# Shaping a Helical Minibinder Against an ASCH Domain

The target is an ASCH domain-containing protein from an unclassified Desulfovibrio, and the sequence shown may cover only one domain of it. The binder is a helical miniprotein of 87 residues.

Target sequence: MILPTISIMQPWPYAIFHLGKDFENRSWRLPPQYDGVPVLIHTGKKVDKPGLMYLNLEAGFTIPSDLPLGGIVGFAVFTIQCGRRRTSDWAAHGLHNWPIVASGELPFHPCKGSLGFFKVSYPHPLPEEVYVNRY

Starting binder: MKKLKLSDYKSYEELISALDKMSFEELLQAFENVAKNVSDDDPEDAIILLFFLIAALRKRGELSPEELSELKKQIGELYVEWRRKRQ

Here is the predicted structure of the unmutated complex.
Amino acid sequence: MILPTISIMQPWPYAIFHLGKDFENRSWRLPPQYDGVPVLIHTGKKVDKPGLMYLNLEAGFTIPSDLPLGGIVGFAVFTIQCGRRRTSDWAAHGLHNWPIVASGELPFHPCKGSLGFFKVSYPHPLPEEVYVNRY
Amino acid sequence: MKKLKLSDYKSYEELISALDKMSFEELLQAFENVAKNVSDDDPEDAIILLFFLIAALRKRGELSPEELSELKKQIGELYVEWRRKRQ
Repeated sequence: MILPTISIMQPWPYAIFHLGKDFENRSWRLPPQYDGVPVLIHTGKKVDKPGLMYLNLEAGFTIPSDLPLGGIVGFAVFTIQCGRRRTSDWAAHGLHNWPIVASGELPFHPCKGSLGFFKVSYPHPLPEEVYVNRY
Repeated sequence: MKKLKLSDYKSYEELISALDKMSFEELLQAFENVAKNVSDDDPEDAIILLFFLIAALRKRGELSPEELSELKKQIGELYVEWRRKRQ
């Protein structure tokens, strides 16, 4: 199935799936066409080392050393802000905060990334959550 | 010492050992110096070094919870700035 996809550097997909990260932070606004739309999460081969240090110091998490790199690792549903308040430690000041209203890990699919949103043909069955989470 | 650079150390263990020899006042001065000059050095390396410095400062047990929170906020602001420039 061909789906919209965005690249997020590890360990941030891990944080989305396992640590309760409920905002994605970007220097640009969520394009309206992706509001409430299931989006595949791609991760590149590079790890955000400052991000690993932040998670270890801030939250005291032990981040696995074998995080998947260089492909599709899951999905998320982002929304344009539906309220005026930020109540999450995951919403970074000075950036646009995209609420994450649904997410989940998917079977790994190696592929190249691109800037912004791009399309990927995902070869595995998708869980019901991808089809029923429309906002 | 003065101008700490992450690249001057062969390993994180060597860096930790060097920081362990510094006084609380020296560590605090090093933190402020690195934080002020992030754009002068590799910003990624500078941010990583700040995390090692705050860990060393915390070890001394001389930071209040409020002082620790302020230092973490400073690192957070620098990290956000660095992330912004990479997008």

The target's site includes a helical stretch bearing K49, P50, G51, M53, Y54, L57 and E58, preceded by a loop with K46 and D48. It also takes in M9 and W12, the segment from E24 to W28, and a loop carrying G94 and L95.

Nothing here is measured: all structures are modelled, and the effect of each change is inferred from a computed assessment of the interface. Each step alters the binder and compares the result with the parent, the best design so far. The starting binder has no reliable modelled position on the target.

## Side chains on helices 3 and 4

Step 1 makes the change K72E in helix 4. Of the two, the parent and the K72E variant, the better predicted binder is the parent. The change reverses a charge, but neither design docks convincingly, so no particular contact can be blamed. Lysine stays.

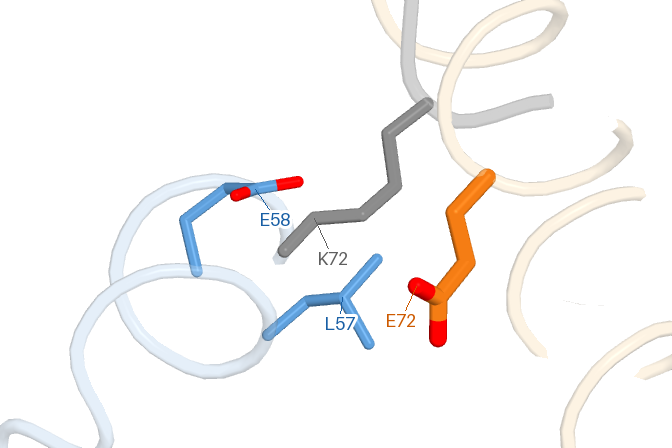
K72E is shown near target L57 and E58, with the old side chain in gray, the new one in orange and target residues in blue. Only one of the repeated predictions is pictured each time, with dashes for its possible hydrogen bonds; only those that persist from model to model count as bonds in the text.

Step 2 introduces R58G in helix 3. The variant's predicted affinity sinks below the parent's, and arginine is retained. Again, neither design has a dependable placement. Glycine removes a positive charge and tends to destabilize helices, and either effect could contribute.

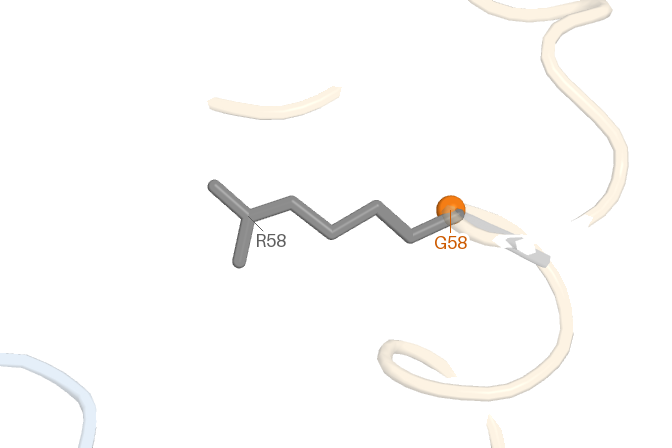
R58G is shown with the old binder laid onto the new pose and no target residue close enough to draw.

Step 3 tries I48V, also in helix 3. This is a predicted gain for binding. Where the isoleucine design has no settled position, the variant docks with V48 against target K49, P50 and M53. Valine is one methylene group smaller than isoleucine, which may let the helix sit closer to this largely nonpolar patch. The variant becomes the parent.

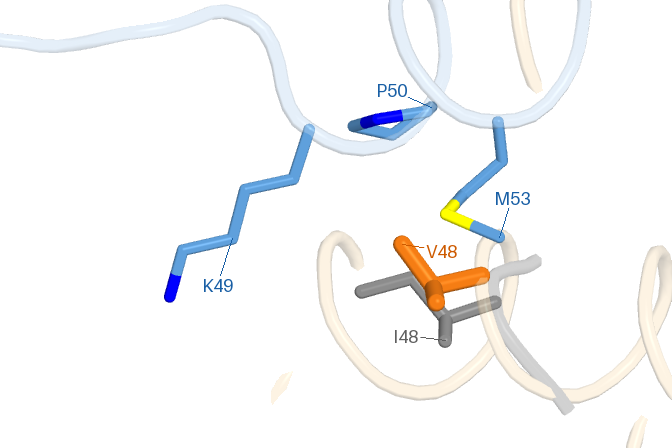
I48V is shown with target K49, P50 and M53.

Step 4 makes R84K near the end of helix 4. Between parent and variant, the model favors the variant. Arginine donates a hydrogen bond to the backbone of target G94, whereas lysine lies against target L95. Both side chains are positive, but the slender hydrocarbon stem of lysine may fit better beside the leucine. K84 is carried forward.

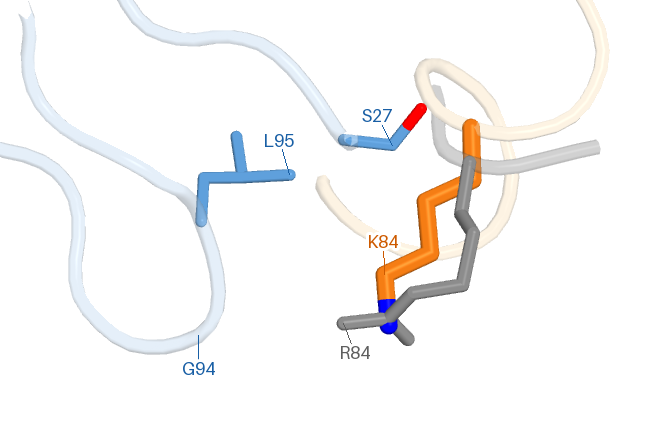
R84K is shown with target S27, G94 and L95.

## Helix 2 and the start of helix 3

Step 5 combines Q29E+P43D, in helices 2 and 3 respectively. Predicted affinity rises far above the parent's, and both changes are kept. Neither position touches the target consistently, before or after. The new contacts arise elsewhere, with binder F51 meeting target P50 and binder W82 meeting target M9.

The effect therefore seems indirect. Aspartate often stabilizes the first turn of a helix, and added negative charge may complement the target's lysines. These explanations are tentative, and the benefit cannot be assigned to either change alone.

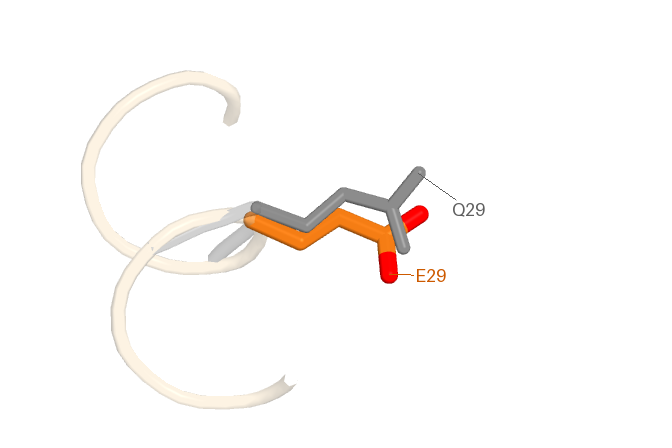
Q29E is shown with no target residue close enough to draw.

Step 6 introduces E44R at the start of helix 3. This amounts to a large loss in predicted binding. In the parent, E44 forms a salt bridge with target K46 and rests against target K49 and P50. With arginine, the binder no longer docks reliably. The likely cause is that a positive side chain now faces two lysines, replacing attraction with repulsion. E44 stays.

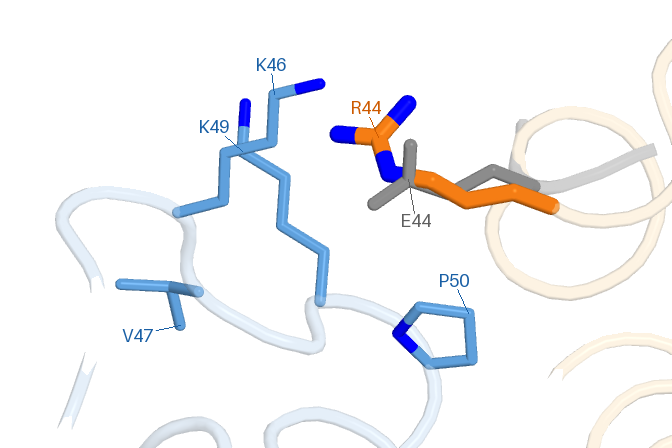
E44R is shown with target K46, V47, K49 and P50.

## The middle of helix 3 and the end of helix 4

Step 7 pairs F51Y+R86Q. Of the two designs, the variant is expected to bind better. In helix 3, binder F51 touches target P50, M53 and Y54, and tyrosine keeps the contacts with M53 and Y54. In helix 4, R86 only grazes target M9 and K46, while glutamine settles against M9. Binder V80 also gains a contact with target G94, although the backbone of binder Q87 loses a hydrogen bond to target W28.

Tyrosine preserves the aromatic ring, and glutamine removes a positive charge near a target lysine. Either could account for the result, and both pass into the new parent.

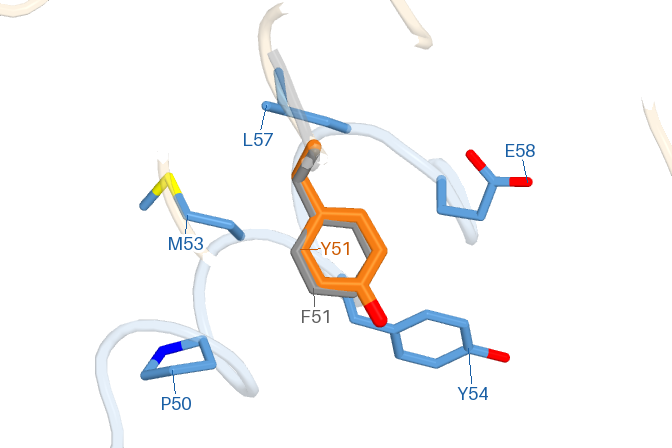
F51Y is shown with target P50, M53, Y54, L57 and E58.

Step 8 makes F52M+K84Q. The variant's computed affinity falls below the parent's. Methionine in helix 3 touches the same target residues as phenylalanine, M53 and L57. Glutamine in helix 4 keeps lysine's contact with target S27 but loses L95. Binder Y51 and A55 gain contacts with target P50 and L57, respectively, while binder Y79 leaves target G51 and binder V80 leaves target G94.

Weaker packing along helix 4 is a plausible cause, but so is trading a rigid ring for a flexible chain at position 52. The parent is retained.

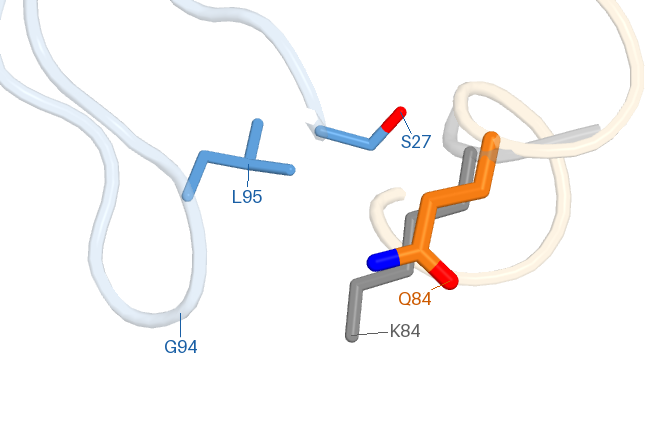
K84Q is shown with target S27, G94 and L95.

## Helix 4 opposite target D48

Step 9 introduces Y79K+R83G. The pair is a severe predicted loss for binding. In the parent, Y79 hydrogen-bonds to target W12 and D48 and lies against target D48, P50 and G51. Binder R83 forms a salt bridge with the same aspartate and a hydrogen bond to the backbone of target N25.

The variant has no trustworthy placement. Removing both side chains probably dismantles the polar network around target D48, though their separate contributions are unresolved. Neither change is kept.

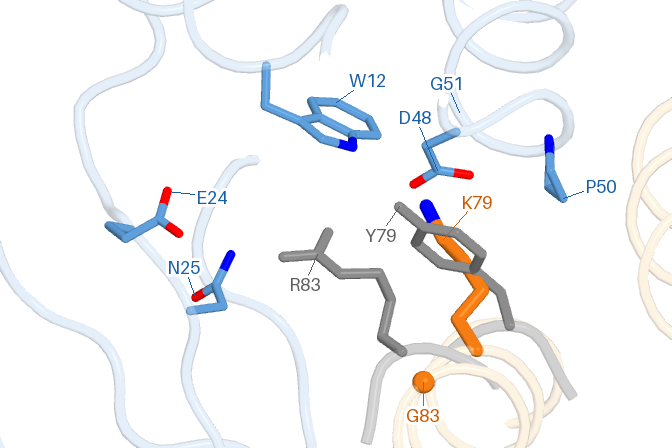
Y79K+R83G is shown with target W12, E24, N25, D48, P50 and G51.

Step 10 tests Y79L alone. Of parent and variant, the parent is by far the better predicted binder. Leucine keeps only the contact with target P50. It cannot replace tyrosine's hydrogen bonds to target W12 and D48, and binder R83 also loses its salt bridge to that aspartate. Nonpolar bulk is apparently insufficient here, and tyrosine may help organize the neighboring charge pair. Y79 stays.

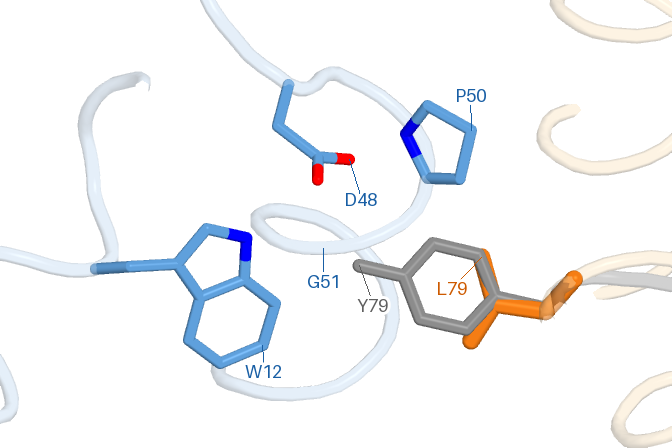
Y79L is shown with target W12, D48, P50 and G51.

Step 11 combines E44V+Y79W. Predicted affinity drops far below the parent's, so both changes are discarded. Valine touches target K49 and P50 but gives up the salt bridge to K46. Tryptophan packs against target W12, D48, P50, G51 and Y54 and still hydrogen-bonds to D48, but the hydrogen bond to W12 is gone.

The surrounding interface also shifts. Binder Y51, Q86 and Q87 gain interactions with target E58, K46 and S27, respectively, while binder K72, V80 and W82 lose contacts with target E58, G94 and P50. Either change could be responsible. Broader packing evidently need not compensate for the loss of well-matched polar partners.

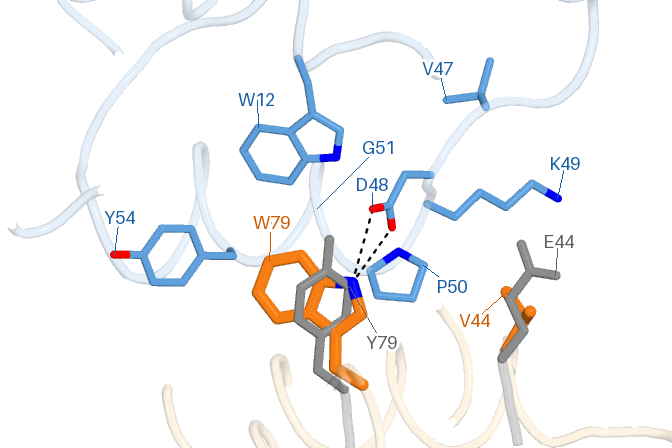
E44V+Y79W is shown with target W12, D48, K49, P50, G51 and Y54.

## The nonpolar patches and their surroundings

Step 12 makes I47T+K84A. This counts as a loss for predicted binding. Threonine in helix 3 still touches target P50, though with a smaller, more polar surface than isoleucine. Alanine has no lasting target contact, giving up lysine's packing against S27 and L95, and binder V80 loses target G94. As in step 8, shortening residue 84 accompanies a poorer result, but again a second change obscures the cause. The parent stands.

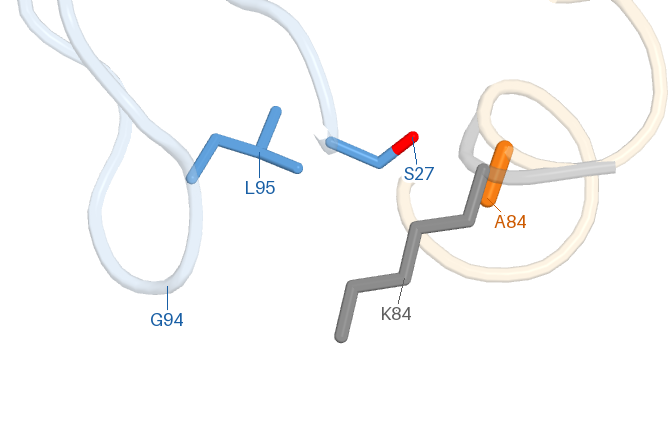
K84A is shown with target S27, G94 and L95.

Step 13 introduces K36E in helix 2. Of the parent and the variant, neither is the clearly better predicted binder. Position 36 makes no steady target contact with either side chain, which probably explains why it tolerates a charge reversal. A new hydrogen bond between binder Q87 and target S27 brings no evident advantage, and K36 is retained.

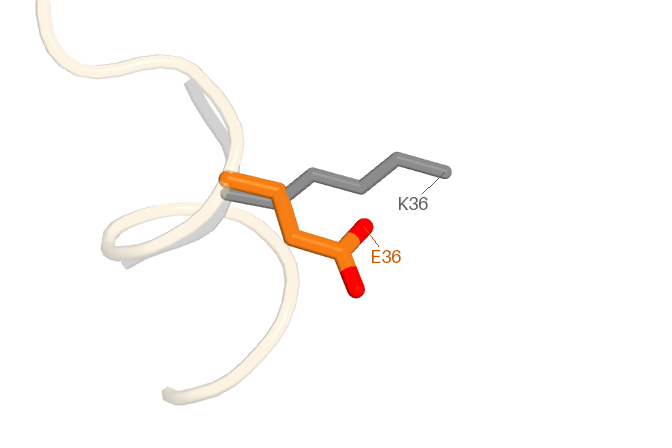
K36E is shown with no target residue close enough to draw.

Step 14 pairs E44I+V48I. The variant's expected affinity sinks far below the parent's. Isoleucine at position 44 keeps the contact with target P50 but cannot form the salt bridge to K46. Isoleucine at position 48, the starting residue, touches target M53 but loses valine's contacts with K49 and P50. Binder K84 also leaves target S27. Steps 3 and 6 suggest that both changes could be harmful, and neither is kept.

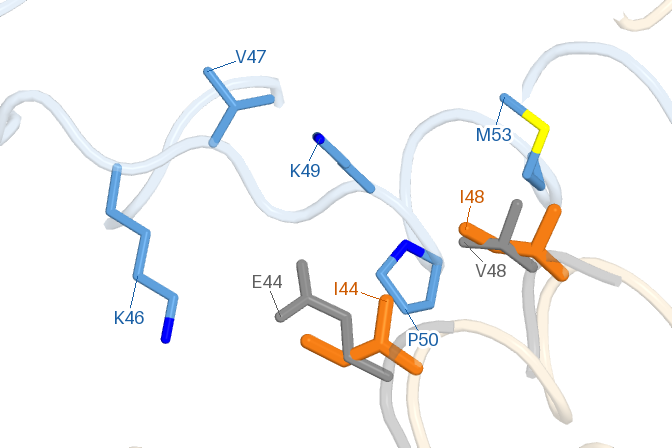
E44I+V48I is shown with target K46, V47, K49, P50 and M53.

Step 15 tries V48W. This is a large predicted loss for binding. Valine fits against target K49, P50 and M53, whereas the tryptophan variant fails to dock reliably. Together with the isoleucine results, this suggests a tight space in which larger side chains hold the helices apart. V48 stays.

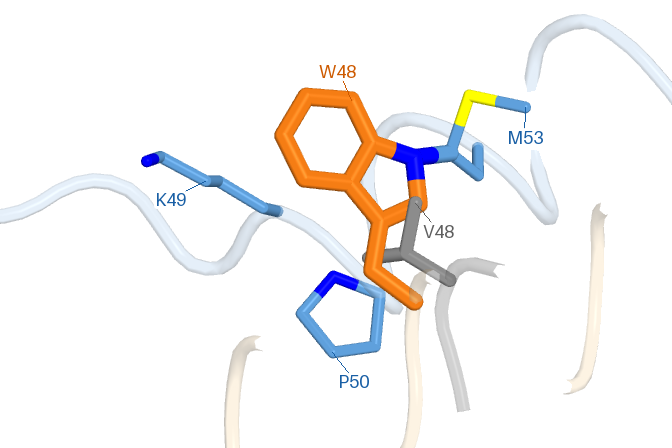
V48W is shown with target K49, P50 and M53.

Step 16 makes V80H in helix 4. Between the two designs, the prediction favors the parent. Valine touches target G94 and L95, while histidine keeps only L95. Binder Y51 gains a contact with target E58 as binder K72 loses one. Binder Y79 also loses its hydrogen bond to target W12, and binder K84 leaves target S27. The larger, more polar ring probably fits this loop less well and disturbs the rest of the helix. V80 is retained.

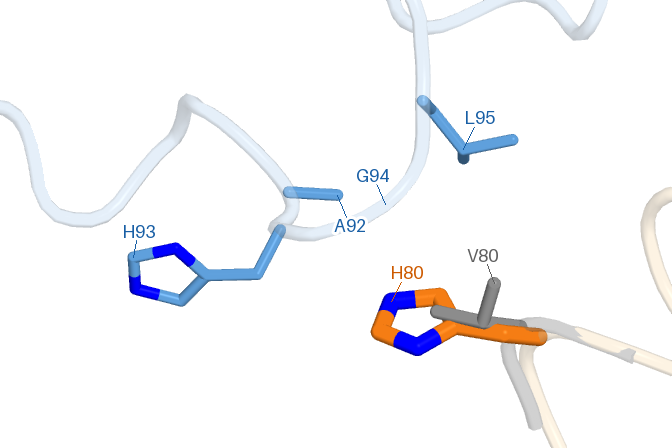
V80H is shown with target A92, H93, G94 and L95.

## The assembled interface

The best design is the one from step 7, carrying Q29E+P43D+I48V+F51Y+R84K+R86Q. It has a confidently modelled interface and is predicted to bind far better than the starting sequence.

Final binder: MKKLKLSDYKSYEELISALDKMSFEELLEAFENVAKNVSDDDDEDAIVLLYFLIAALRKRGELSPEELSELKKQIGELYVEWRKKQQ

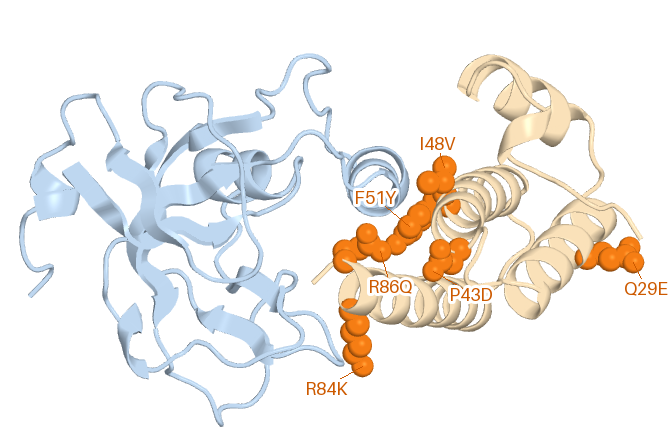
The final complex is shown with the target in pale blue, the binder in pale orange and side chains that differ from the start as orange spheres.

## What this target asks of a binder

On helix 3, the predictions favor a nonpolar face with an acidic residue at its start. Binder E44 pairs with target K46, and binder I47, V48, Y51 and F52 cover the patch formed by target P50, M53, Y54 and L57. Position 48 does best with small, branched valine. Nearby, binder R58 and K72 both form salt bridges with target E58, which argues for keeping them positive.

On helix 4, the predictions favor tyrosine at position 79, hydrogen-bonded to target W12 and D48, with binder R83 pairing with the same aspartate. Compact, nonpolar V80 and long-stemmed K84 suit the target's loop around L95, while binder W82 and Q86 rest against target M9. Away from the interface, E29 and D43 are favored as a pair, for reasons the contacts leave unclear.

The modelled results argue against a positive charge at binder position 44, extra bulk at 48, leucine at 79 and histidine at 80. Less directly, they also discourage hydrophobic replacements for E44 and shorter side chains at 84. The favored binder packs closely while giving the target's K46, D48 and E58 oppositely charged partners.